The target was a bacterial DUF1353 domain-containing protein.

Target sequence: MNRLKEIKELKALAEELQLENREIIRKYKITELAGIYNGIGPDSFPEWLRGLVSALHPSLAVVAFIHDIEWHESDGSKEKFTESNNRFKTNGCTVAKANYSWWNPLRYIVMNHARRFGNICQLFGWAAWCSPCECTVCRKKRGEK

Starting antibody Fv, numbered sequentially along each chain: VH: QVQLLESGAVLARPGTSVKISCKASGFSLTYYSVHWVKQRPGQGLEWIGGNDPSKGEAMYDPKFQGRVTITADTSTSTVFMELSSLRSEDTAVYYCAREHFDTLDYWGQGTLVTVSS VL: DIQMTQSPSSLSASVGDRVTITCKASQDINGVLSWYQQKPEKAPKSLIYYADTLQDGVPSRFSGSGSGTDYTLTISSLQPEDFATYYCLQNLTDVDTFGGGTKVEIK

Predicted complex (target, then binder):
Amino acid sequence: MNRLKEIKELKALAEELQLENREIIRKYKITELAGIYNGIGPDSFPEWLRGLVSALHPSLAVVAFIHDIEWHESDGSKEKFTESNNRFKTNGCTVAKANYSWWNPLRYIVMNHARRFGNICQLFGWAAWCSPCECTVCRKKRGEK
Amino acid sequence: QVQLLESGAVLARPGTSVKISCKASGFSLTYYSVHWVKQRPGQGLEWIGGNDPSKGEAMYDPKFQGRVTITADTSTSTVFMELSSLRSEDTAVYYCAREHFDTLDYWGQGTLVTVSS
Amino acid sequence: DIQMTQSPSSLSASVGDRVTITCKASQDINGVLSWYQQKPEKAPKSLIYYADTLQDGVPSRFSGSGSGTDYTLTISSLQPEDFATYYCLQNLTDVDTFGGGTKVEIK
């Protein structure tokens, strides 16, 4: 799949589903988003955590999209770290409810995937959250000032 | 309701500067860039530049680099464009427009700037 | 620095005609192109973004297509309110670029 086509679809889906913090997407040109989102998590994730991102249910891609942008903008704040990981769970539940009826067990499997992944990021992601992103955009924001 | 309201028409002399404003309502400048577009009488549209909330700096067409300054004040929801060293070729209508989904979806009414000797 | 070549610069057509306007980019812009309509003494109005997606409230007689360097705006059955000037804009790079415009006039 063309990466720009995927990004266009994820932007549209985030708005359609009214996902929390979807506003963060609006700040970036599509080519910048393609540099931030790669489907395997933030650049600062260790390899084993990127493997877990790759194993997420496909419907959670839009949730990971917002989460990756939030981690790209990391200021090292513990409060924002926790908010980002909790939002992954909330948005994952929103996606599951949009995709599956209350009687379908897949709804609850996807919700559980989202909750587990948010918890894993909370428990093991702190070093990656604090590690500066090395892309041109992040370097400027850190203020090589 | 998304709305962009520009400041009034300006008559200026060559060599001076003009600063025009674009008041945004219905959306936040924290999340949206605003771009400026020039249109000379009877001519087409020409992109000047835009602020960029992701980078914190404005981007400009090289033709205007050094003469134009675009700033945004999020507390007043207002974007400004200042054009210096005015020439007769700067006589035009100047539009502000909001960017969403890599397109200019809402436009101001336009500000006529007339540069006369 | 991407150049946009829009053609034709003007055309004459009758109500009900099918109208086709093209834009050619100097390099691949990956479908990051928008179309605008401008009537005299009015601000432009957004019609289409990402080459083929209609803006909300735009009639279905408008459509966009294209990829790579070649893009097309089509009006399937021209209406009296469609007589205007049309512009394309590439938004892929940090420096955006308009096409030269196409004036659609009543025959």

All structures and binding effects described here were predicted computationally, and none was measured.

## Candidate 1: VH H100F + T103S

The paired edits VH H100F + T103S were predicted to strengthen binding over the starting design. In CDR-H3, His100 had only grazed target Glu15 and Arg26, whereas Phe100 packed against both, plausibly because its larger, nonpolar ring suited their aliphatic stems. VH position 103 made no stable target contact as threonine or serine. The contacts pointed to Phe100, but neither edit was tested alone. Both were carried forward as the baseline.

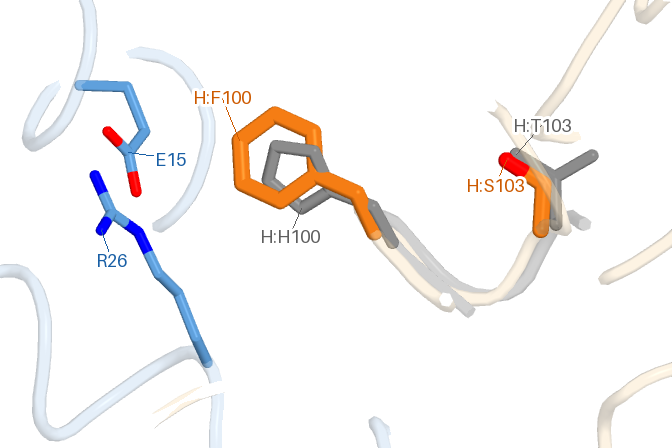
VH H100F + T103S near target Glu15 and Arg26, with old side chains in gray, new ones in orange and target residues in blue. These views use one predicted model apiece and draw its polar contacts as dashes; the text follows the consensus of the predictions, so the two can differ.

## Candidate 2: VL D28S

Computed binding went down sharply with VL D28S. Asp28, in CDR-L1, had made only marginal contact with target Met1, yet the serine variant could not be placed reliably on the target. So faint a contact did not explain so large a loss, and the edit was dropped.

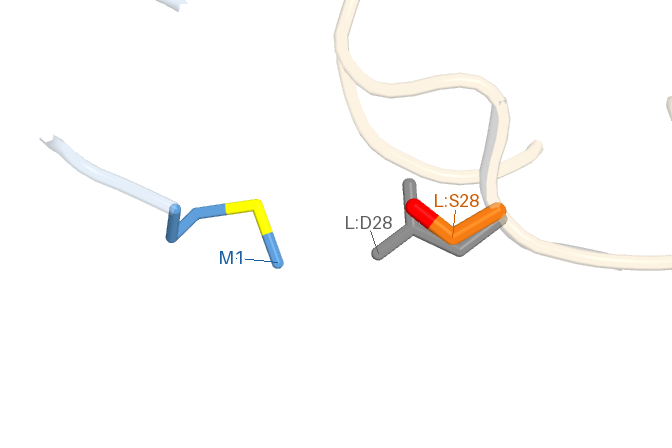
VL D28S laid onto the baseline pose, with target Met1.

## Candidate 3: VL D28N

VL D28N was predicted to weaken binding. Asn28 lost the glancing contact with target Met1, although VH Tyr31 gained packing on target Ile24. Asparagine keeps roughly the shape of aspartate and, like serine, lacks its charge, so the negative charge may have mattered despite having no evident partner. VL Asp28 was retained.

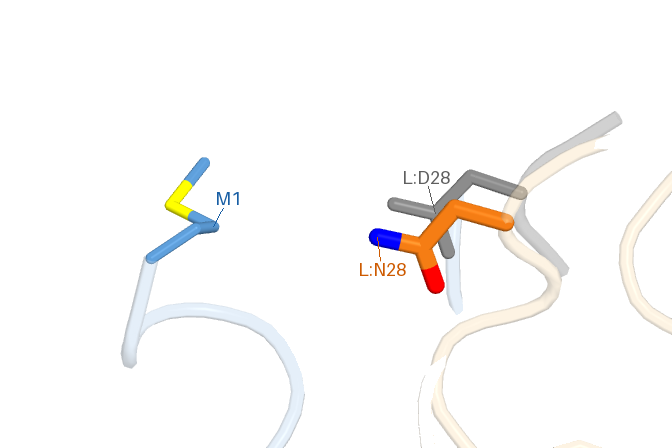
VL D28N, shown with target Met1.

## Candidate 4: VH Y32R + D102L

Together, VH Y32R + D102L were predicted to diminish binding greatly. Tyr32, in CDR-H1, had hydrogen-bonded to and packed against target Arg26. Asp102, in CDR-H3, had formed a salt bridge with target Lys11, while resting on target Ile30 and hydrogen-bonding to its backbone. The variant had no dependable binding geometry. Arginine may have repelled target Arg26, and a leucine side chain cannot make aspartate's polar bonds, but the effects could not be separated. Neither edit was kept.

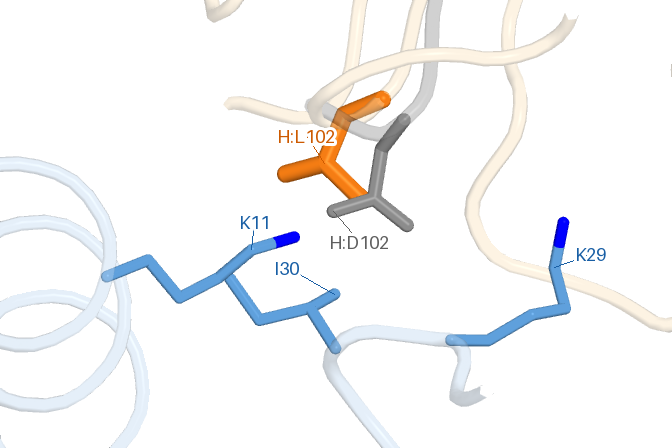
VH D102L superimposed on the baseline pose, with target Lys11, Lys29 and Ile30.

## Candidate 5: VH E99I

Computed binding went up with VH E99I. Glu99, in CDR-H3, had formed a salt bridge with target Lys29, whereas Ile99 had no persistent target contact. Elsewhere, VH Tyr31 gained packing on target Ile24 and exchanged its packing on target Lys27 for a backbone-to-backbone hydrogen bond with that residue. The salt bridge may not have repaid the cost of stripping water from the glutamate, or the loops may have settled more favorably. The edit joined the baseline.

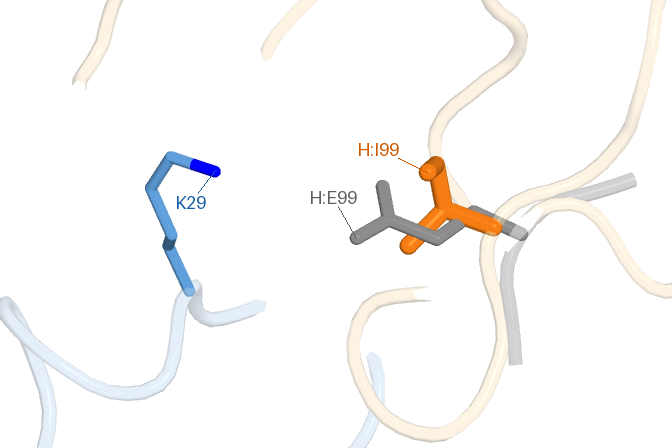
VH E99I, shown with target Lys29.

## Candidate 6: VH Y31H + VL Y50W

The combination VH Y31H + VL Y50W was predicted to be harmful. In CDR-H1, the smaller His31 kept the packing on target Glu23 and the backbone bond with target Lys27, but no longer packed on target Ile24. In CDR-L2, Trp50 still lay against target Lys8 and Ile30 but, lacking tyrosine's hydroxyl, replaced the hydrogen bond to target Lys11 with packing.

VH Asp102 also lost its salt bridge to target Lys11 and its bond to the target Ile30 backbone. Disruption of this polar network probably contributed, though neither edit could be blamed alone. The baseline stood.

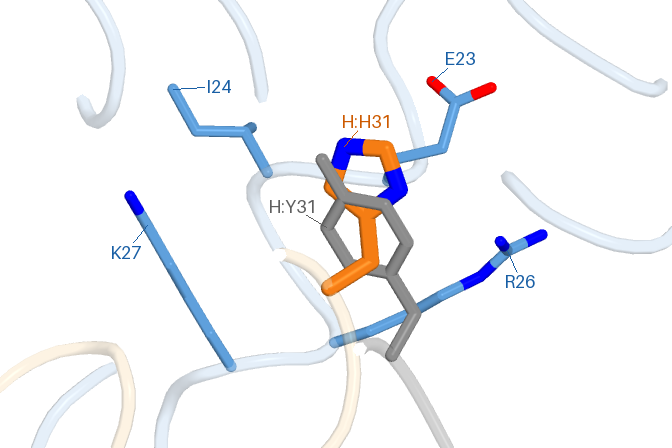
VH Y31H with target Glu23, Ile24, Arg26 and Lys27.

## Candidate 7: VL N91D

VL N91D was predicted to diminish binding. This CDR-L3 residue kept its backbone hydrogen bond to target Lys29 and added a salt bridge to it, while VH Tyr31 regained packing on target Lys27. These gains did not explain the decline. Because VL Asp96 already paired with that lysine, another carboxylate may have offered little in return for its desolvation. The edit was not adopted.

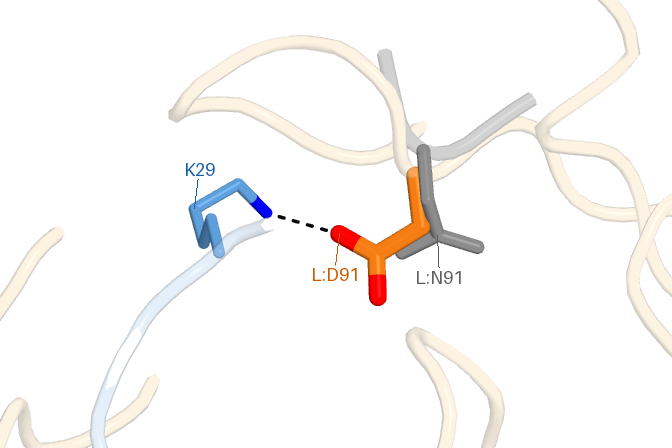
VL N91D beside target Lys29.

## Candidate 8: VH D52S

VH D52S was predicted to boost binding. Asp52, in CDR-H2, had placed a negative charge close to target Glu32. Ser52 made no lasting target contact itself, but nearby VH Ser54 gained a hydrogen bond to that glutamate. The small, neutral side chain probably relieved the repulsion and let the loop engage. This candidate became the baseline.

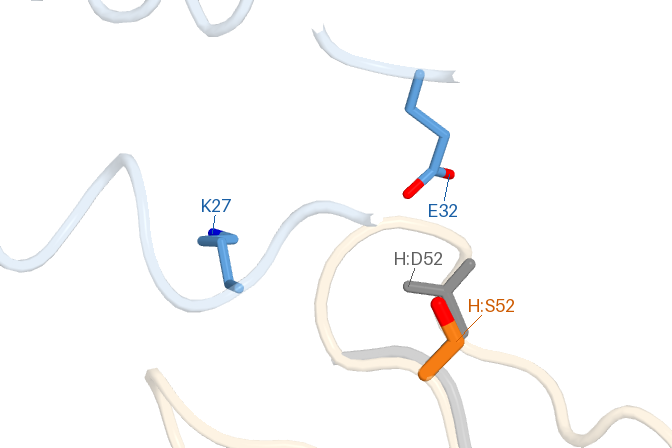
VH D52S with target Lys27 and Glu32.

## Candidate 9: VL N91D

On the baseline now carrying VH Ser52, VL N91D left computed binding about the same. As before, Asp91 preserved the backbone hydrogen bond to target Lys29 and added a salt bridge. The contacts did not show why the earlier penalty disappeared, but the extra ion pair brought no net predicted benefit in either background. VL Asn91 stayed.

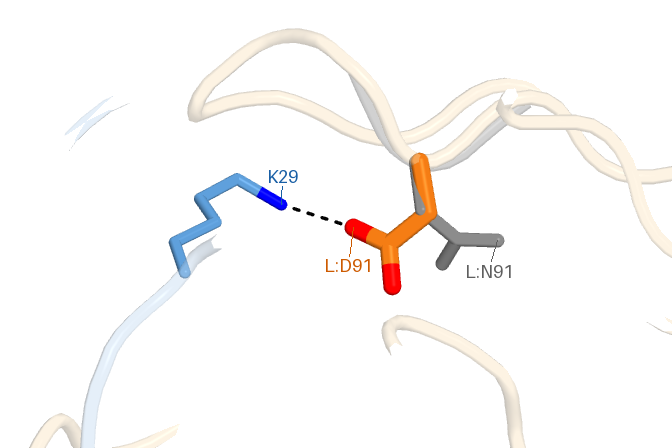
VL N91D, shown with target Lys29.

## Candidate 10: VH Y31G + P53T

Computed binding went down steeply with VH Y31G + P53T. Gly31 lost tyrosine's packing on target Glu23 and Ile24 and the backbone bond with target Lys27, and only skimmed target Arg26 and Lys27. In CDR-H2, Thr53 packed on that lysine as proline had and hydrogen-bonded to its backbone, but VH Ser54 lost its own bond to the same backbone. Removal of the aromatic ring and greater flexibility in both loops were plausible causes that this pairing could not distinguish. Both edits were discarded.

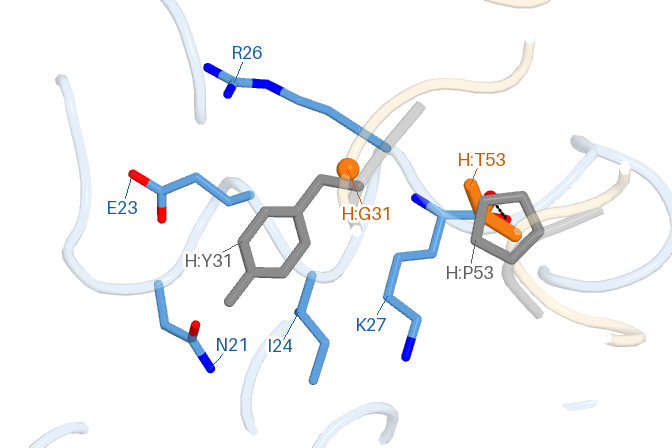
VH Y31G + P53T with target Asn21, Glu23, Ile24, Arg26 and Lys27.

## Candidate 11: VH F101K

VH F101K was predicted to weaken binding severely. Phe101, in CDR-H3, had covered Lys11, Ala12 and Glu15 on a target helix, whereas Lys101 merely brushed target Lys11 and formed no salt bridge with the glutamate. Despite its charged residues, this patch appeared to favor a broad nonpolar face, and the lysines may also have repelled each other. The baseline kept VH Phe101.

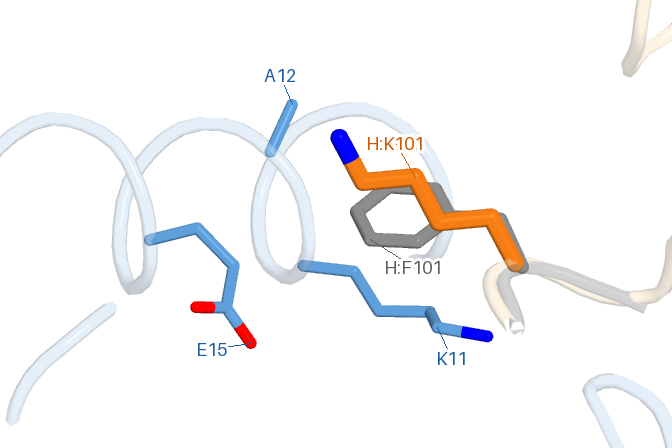
VH F101K with target Lys11, Ala12 and Glu15.

## Candidate 12: VL D94A

VL D94A was predicted to be harmless, with no clear gain. Aspartate and alanine at this CDR-L3 position both made only fringe contact with target Lys29, suggesting that the charge contributed little. New packing of VH Tyr31 on target Lys27 and of VH Lys55 on target Glu32 brought no evident advantage, and the baseline was unchanged.

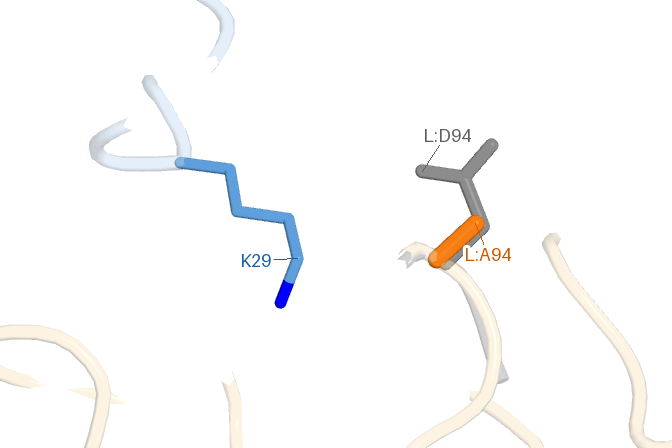
VL D94A near target Lys29.

## Candidate 13: VL V32D

VL V32D was predicted to be very harmful. Val32, in CDR-L1, had sat against target Ile30, and no reliable pose emerged for the aspartate variant. A carboxylate at this hydrophobic contact would probably have had to shed water without adequate compensation. The valine was retained.

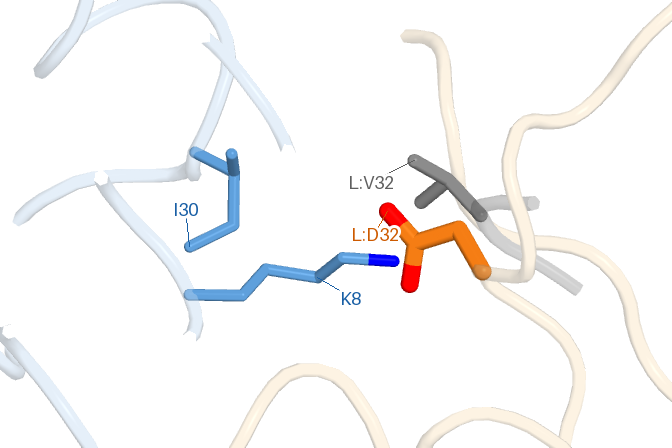
VL V32D overlaid on the baseline pose, with target Lys8 and Ile30.

## Candidate 14: VH T30E

With VH T30E, computed binding was essentially unchanged. Like threonine, glutamate at this CDR-H1 position scarcely reached target Lys27, and no salt bridge formed. The side chain probably remained mostly in solvent. The edit was not carried forward.

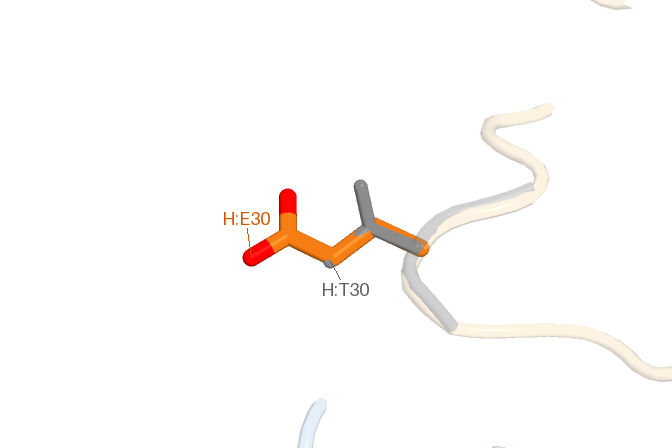
VH T30E, with no target residue close enough to be drawn.

## Final design and target preferences

Candidate 8 was the best design overall. It carried VH D52S + E99I + H100F + T103S and was predicted to bind far more strongly than the starting Fv, with a confidently modelled interface.

Final sequence: VH: QVQLLESGAVLARPGTSVKISCKASGFSLTYYSVHWVKQRPGQGLEWIGGNSPSKGEAMYDPKFQGRVTITADTSTSTVFMELSSLRSEDTAVYYCARIFFDSLDYWGQGTLVTVSS VL: DIQMTQSPSSLSASVGDRVTITCKASQDINGVLSWYQQKPEKAPKSLIYYADTLQDGVPSRFSGSGSGTDYTLTISSLQPEDFATYYCLQNLTDVDTFGGGTKVEIK

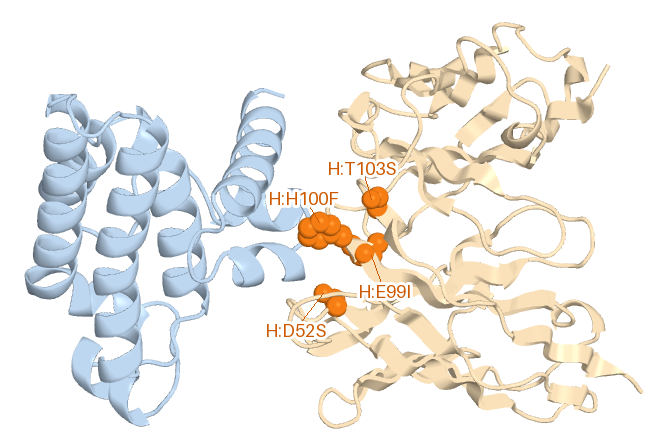
The whole final complex, with the target in pale blue, the binder in pale orange and side chains that differ from the start as orange spheres.

The predictions favored aromatic side chains against the target's helices: VH Phe100 on Glu15 and Arg26, VH Phe101 on Lys11, Ala12 and Glu15, and VH Tyr31 on Glu23 and Ile24. Target Ile30 favored a nonpolar neighbor, VL Val32. The preferred design also combined packing with polar bonds, from VH Tyr32 to target Arg26 and from VH Asp102 and VL Tyr50 to target Lys11, and kept VH Pro53 against target Lys27. Of these binder positions, only VH 101 and VL 32 were edited alone.

Although the site was rich in lysine, the predictions did not reward added acids. They favored neutral serine at VH 52, near target Glu32, and isoleucine over glutamate at VH 99, leaving target Lys29 to VL Asp96 and the backbones of VL Asn91 and Thr93. They argued against putting charge into the nonpolar contacts, disturbing the bonds around target Lys11, or neutralizing VL Asp28, which mattered more than its contacts suggested.